Q: A lone phenylalanine sits just before the glycine-rich tail of our target, the bacterial sulfur carrier protein ThiS. How does an 88-residue minibinder meet the surface around it?

The target is: MNVRINGKEEALAEGLITIEKLVQDKGLIPERIVVEVNLEVISRENWSKVNLRDDDQIEIVSFVGGG

The starting binder is: MYFYDDYGVTLLEVEEREEDGRRVVILTIESNGRTYEVVADAPIFYLYSDGEELPAIDASLYFDHIDEEDEVRVILRVAAVVLRSLAR

Structure prediction before any mutation:
């Protein structure tokens, strides 16, 4: 499937892809980021419950200073 | 004056400065009746509310392809996401 992440189109693997898997695959630190899908902020508790779909618009924003 | 309805923020002012050979973009935006200042010294964005500094943003995830997208639009999109996250 093709999604748009931070304004750039990316191809994701076929099958069910959750926000949790996307964050994990990108090696991001969960405590430092905000994830938004189609203008809706998805809390960390719900990342495993949200399946990405073709043409989803995803914003991943990172804060400075987590460590 | 810019309106970026897709992100829920209104752009009130854009200012560009050069500091130490670096281009710094300063936006004044409005969200939900409040005014914010975004100082974009790429890849770090500083966000202020009424002069109070909010957590700084590392926008590196956005800037590896910014030459295909308007920088001001990128800054607005990042700020909108952060402001929506703070409103919950």
């Amino acid at each position: 499937m093709n999604v748009r992440i931070n304004g750039k189109e990316e191809a994701l693997a076929e099958g069910l892809i959750t926000i949790e898997k996307l964050v994990q695959d990108k090696g991001l630190i969960p405590e430092r980021i905000v994830v938004e899908v189609n203008l809706e902020v998805i809390s960390r508790e719900n990342w495993s419950k949200v399946n990405l779909r073709d043409d989803d618009q995803i914003e991943i924003v990172s804060f400075v200073g987590g460590g | 004056m810019y309106f970026y309805d897709d992100y829920g923020v209104t752009l009130l002012e854009v200012e560009e400065r050069e500091e130490d050979g670096r281009r710094v973009v300063i936006l004044t935006i409005e969200s939900n009746g409040r005014t914010y200042e975004v100082v974009a010294d790429a890849p770090i964005f500083y966000l202020y509310s009424d002069g109070e500094e909010l957590p700084a943003i590392d926008a590196s995830l956005y800037f590896d392809h910014i030459d295909e997208e308007d920088e001001v639009r990128v800054i607005l999109r990042v700020a909108a996401v952060v402001l929506r996250s703070l409103a919950r």

A: All structures and outcomes here are computed, not measured. A binder strand pairs its backbone with target Ser62 and Val64, flanking that phenylalanine, Phe63. The following loop reaches target Asn6, and a helix covers target Val34 and Val61, forming salt bridges with target Glu36 and Glu59.

Q: What happens with serine in place of Tyr62, tryptophan in place of His65 and isoleucine in place of Arg84?

A: Predicted binding is far weaker, and no reliable pose emerges. Loop residues Tyr62 and His65 originally hydrogen-bond to target Asn6, while Arg84 pairs with target Glu36. Losing those polar links is a plausible cause.

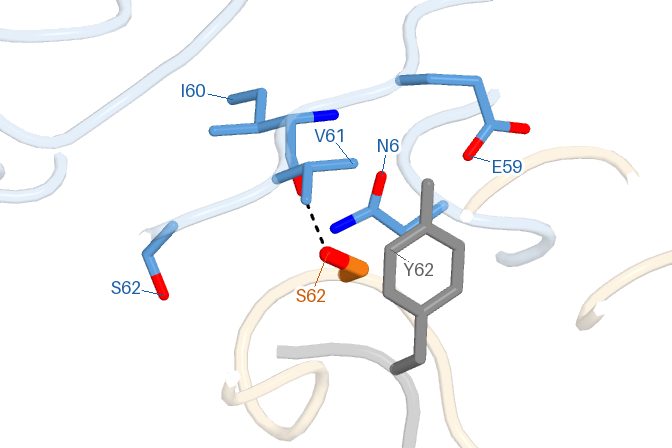
Serine in place of Tyr62 near target Asn6 and Glu59, with the old side chain gray, the new one orange and target residues blue. Dashes in these pictures mark polar contacts in a single prediction; some don't hold up in repeat predictions, and the text doesn't count them.

Q: And asparagine in place of Arg77 with methionine in place of Val78, on the helix?

A: Predicted binding weakens. Methionine keeps touching target Val61 and reaches target Asn6, but the short, neutral asparagine loses the salt bridge to target Glu59. Binder Tyr62 also stops hydrogen-bonding to that glutamate.

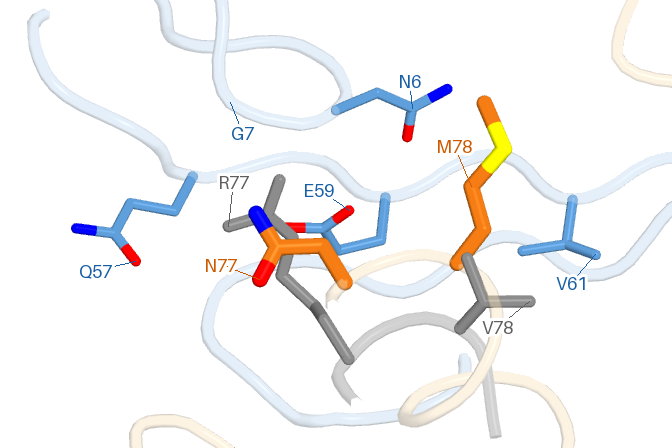
Asparagine in place of Arg77 and methionine in place of Val78, near target Asn6, Glu59 and Val61.

Q: What about methionine in place of Leu61 and lysine in place of Arg77?

A: Predicted binding is essentially unchanged, so the starting design stays. Methionine rests against target Leu28 and Ile60 as leucine does, and lysine preserves the charge pairing with target Glu59.

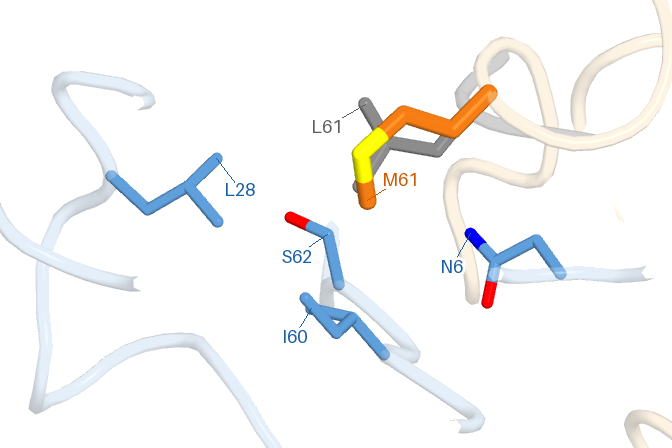
Methionine in place of Leu61, beside target Leu28 and Ile60.

Q: Suppose we have histidine in place of Tyr62, methionine in place of Arg77 and asparagine in place of Val81?

A: Predicted binding falls sharply, with no dependable placement. The mutations alter both polar partners of target Glu59 and put an amide where valine nestles against target Val34 and Val61. Any of them could be responsible.

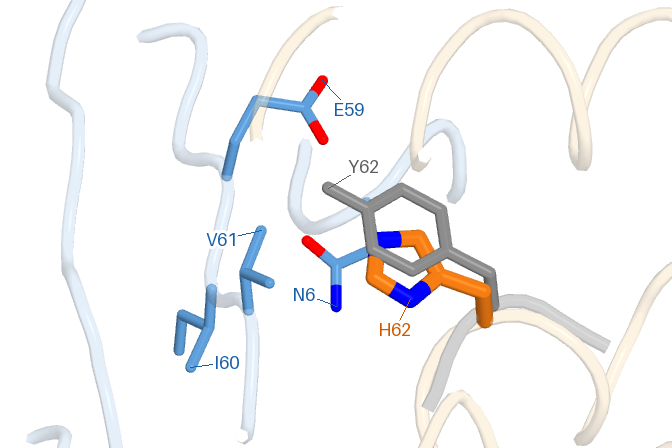
Histidine in place of Tyr62, near target Asn6, Glu59 and Val61.

Q: How about lysine in place of Arg84 and glutamine in place of Arg88?

A: Predicted binding is stronger, making this the best design so far. Lysine keeps the salt bridge to target Glu36, hydrogen-bonds to the backbone of target Leu39 and touches target Val41. The terminal glutamine also settles against that valine, which Arg88 only grazes. Both mutations carry forward.

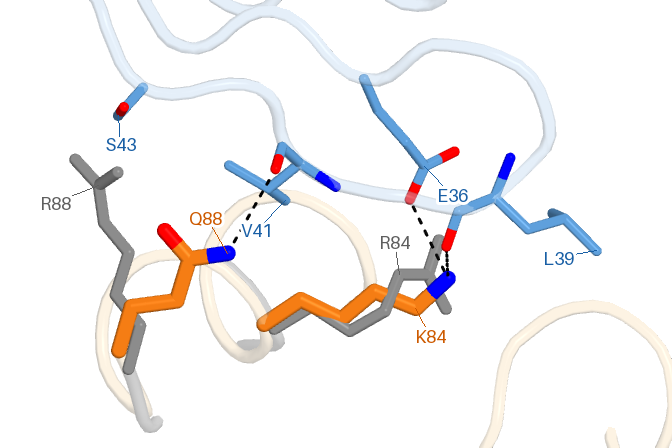
Lysine in place of Arg84 and glutamine in place of Arg88, near target Glu36, Leu39 and Val41.

Q: From there, what about isoleucine in place of Ala56, alanine in place of Val78 and tryptophan in place of Gln88?

A: Much weaker binding is predicted, and the pose is uncertain. Ala56 normally pairs with target Val64, Val78 touches target Val61 and Gln88 meets target Val41. The larger residues may crowd their sites, while alanine may leave a gap.

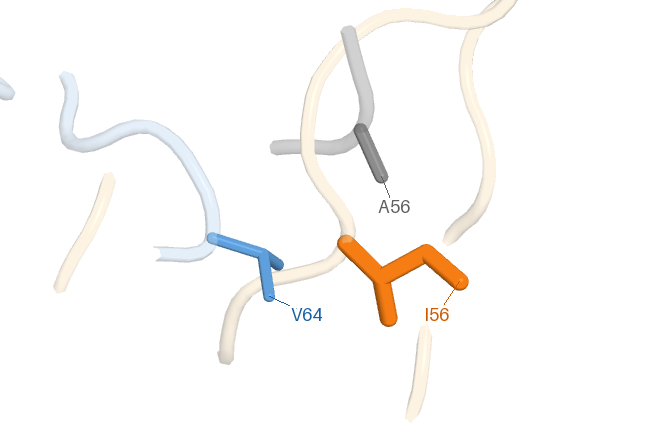
Isoleucine in place of Ala56 beside target Val64, overlaid on the earlier design's pose.

Q: And glutamine in place of Ile57, asparagine in place of His65 and tyrosine in place of Ser85?

A: This variant has weaker predicted binding. Glutamine retains target Phe63 and adds target Val61, while tyrosine trades target Val41 for Phe63. Asparagine gives up histidine's hydrogen bond to target Asn6 and its packing against target Lys8, which may outweigh the gains.

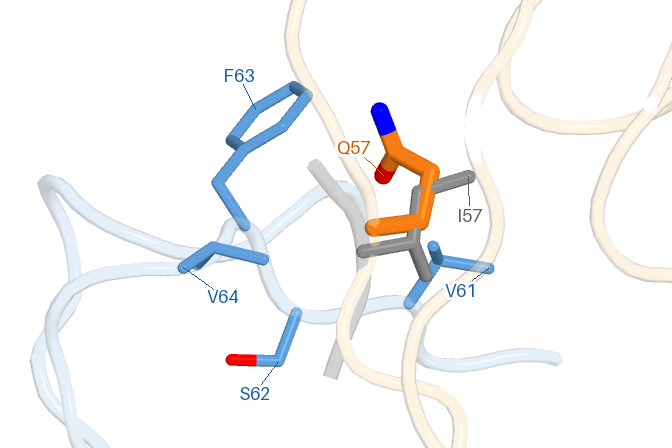
Glutamine in place of Ile57, beside target Val61 and Phe63.

Q: What of serine in place of Ile57, serine in place of Asp58 and threonine in place of Val81?

A: Predicted binding is far weaker, without a trustworthy pose. Ile57 ordinarily covers target Phe63, Asp58 pairs with target Ser62, and Val81 covers target Val34 and Val61. Small hydroxyl side chains probably suit this largely greasy surface poorly.

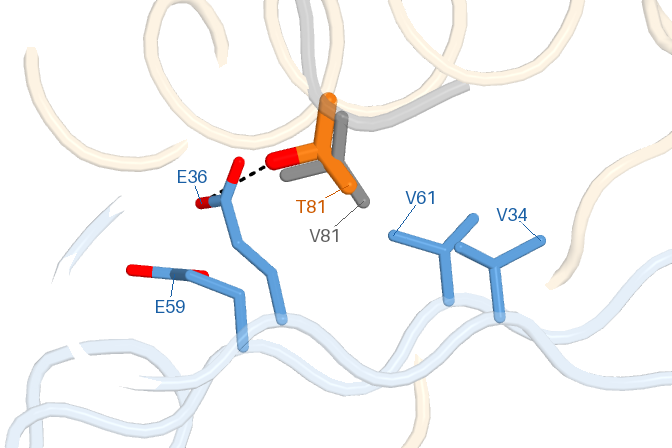
Threonine in place of Val81, among target Val34, Glu36, Glu59 and Val61.

Q: What if glutamine in place of Ile57 comes with proline in place of His65 and threonine in place of Ser85?

A: Predicted binding drops steeply, and no convincing complex forms. The original residues touch target Phe63, Lys8 and Val34, respectively. Proline may distort the binder's loop, though its effect is not isolated.

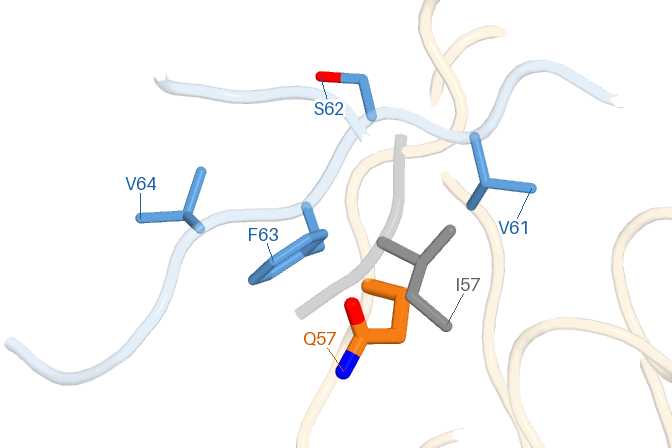
Glutamine in place of Ile57, along target Val61 to Val64.

Q: How do proline in place of Tyr7, alanine in place of Pro55 and methionine in place of Leu61 fare?

A: They strengthen predicted binding, and all join the best design so far. Alanine still touches target Phe63, methionine still meets target Leu28 and Ile60, and position 7 has no consistent contact. Binder Ile57 gains target Val61 while other packing is lost, so the contacts do not clearly explain the improvement.

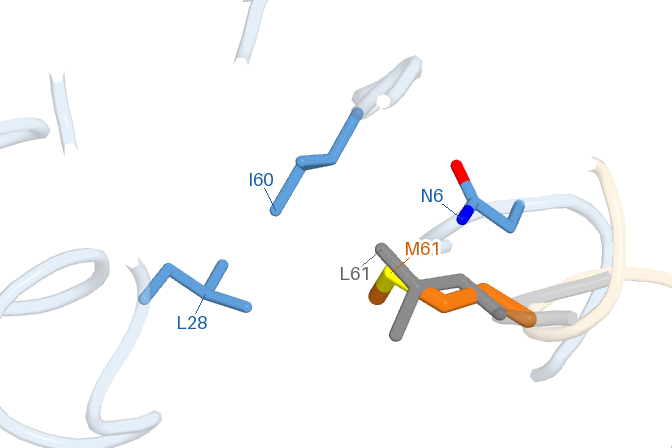
Methionine in place of Leu61, near target Asn6, Leu28 and Ile60.

Q: And leucine in place of Met61 with arginine in place of Gln88?

A: Binding is predicted to weaken. Leucine here holds target Ile60 but misses target Leu28, and arginine lets go of target Val41. Either loss could matter.

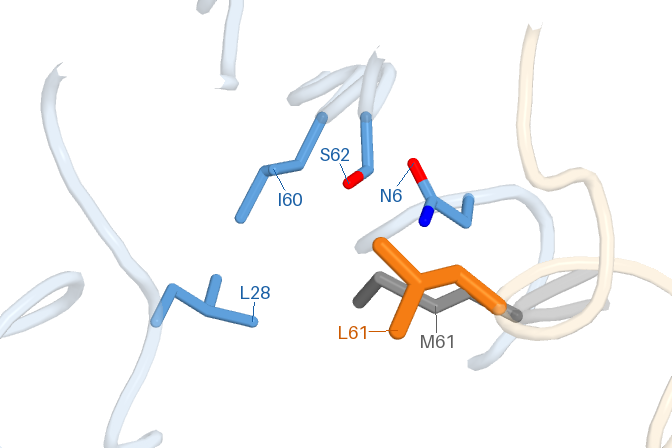
Leucine in place of Met61, near target Leu28 and Ile60.

Q: What about proline in place of Ile44, glutamine in place of Arg77 and methionine in place of Val82?

A: Predicted binding is much weaker. Proline and methionine maintain contact with target Val64 and Phe63, respectively, but glutamine forfeits the salt bridge to target Glu59. Binder Ile57 also leaves target Val61 and Phe63, and proline may strain its own strand.

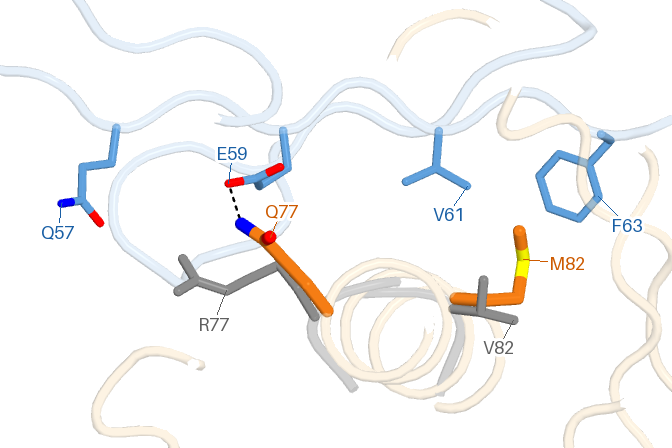
Glutamine in place of Arg77 and methionine in place of Val82, near target Glu59 and Phe63.

Q: On the helix, what follows from glutamine in place of Asp70, lysine in place of Arg77 and arginine in place of Lys84?

A: Predicted binding is far stronger, and this becomes the best design so far. Gln70 has no stable target contact, Lys77 touches target Glu59 without a salt bridge, and Arg84 keeps only the bridge to target Glu36. Elsewhere, binder Met1 and Tyr2 gain hydrogen bonds to the backbone of target Gly7. That may help, as may removing a negative charge when the site is acidic.

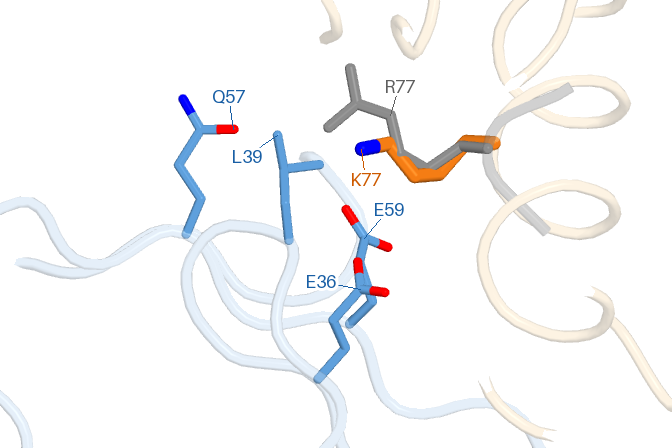
Lysine in place of Arg77, with target Glu36 and Glu59.

Q: Then glutamine in place of Phe3 and isoleucine in place of Ala55?

A: That pair greatly weakens predicted binding. Isoleucine still touches target Phe63, but glutamine loses a glancing contact with target Arg4. Binder Met1 releases target Gly7 and binder Ile57 leaves target Val61, suggesting that both regions shift.

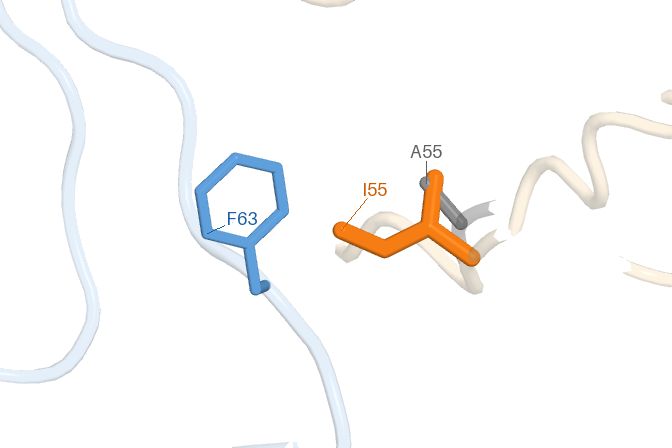
Isoleucine in place of Ala55, beside target Phe63.

Q: How about leucine in place of Tyr4, valine in place of Ile57 and methionine in place of Ser85?

A: Weaker binding is predicted. Valine keeps isoleucine's partners, while methionine exchanges target Val41 for target Phe63. Binder Phe3 now touches target Asn6 and Gly7, but Met1 and Tyr2 of the binder lose their hydrogen bonds to that glycine, perhaps a poor trade.

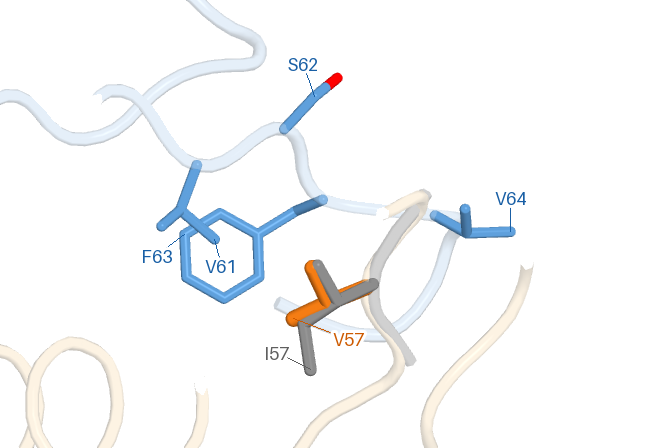
Valine in place of Ile57, beside target Val61 and Phe63.

Q: And leucine in place of Ile57 with leucine in place of Asp58?

A: Predicted binding is far weaker, with no credible pose. The original strand residues lie along target Val61, Ser62 and Phe63, so hydrophobicity alone seems insufficient there.

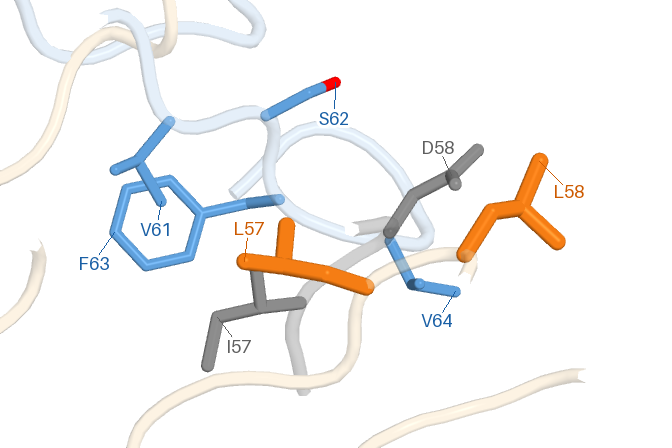
Leucine in place of both Ile57 and Asp58, overlaid on the earlier design's pose beside target Val61 to Val64.

Q: Which design is best overall?

A: The variant that introduces Gln70, with far stronger predicted binding than the start and a confidently modelled interface. It also carries Pro7, Ala55, Met61, Lys77 and Gln88.

Its sequence is: MYFYDDPGVTLLEVEEREEDGRRVVILTIESNGRTYEVVADAPIFYLYSDGEELAAIDASMYFDHIDEEQEVRVILKVAAVVLRSLAQ

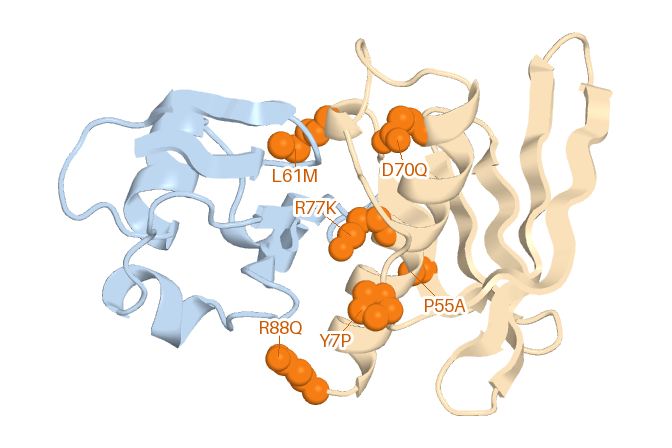
The whole final complex, with the target pale blue, the binder pale orange and side chains that differ from the start as orange spheres.

Q: So what does ThiS want from a binder?

A: The predictions favor a strand whose Ala56 and Asp58 pair with the target's backbone, with a compact residue at 55 and isoleucine at 57 against target Phe63. On the helix, they favor valines at 78, 81 and 82, a small serine at 85, and lysine or arginine at 77 and 84, facing target Glu59 and Glu36.

Around that core, they favor binder Met61 against target Leu28 and Ile60, Tyr62 hydrogen-bonding to target Asn6 and Glu59, His65 beside target Lys8, Gln88 on target Val41, and an N-terminus that reaches target Gly7.

Because the mutations come in groups, these individual preferences are inferences. Still, the predictions point away from neutral residues at 77, polar ones at 57 or 81, extra bulk at 56 or 85, and replacing Tyr62 or His65.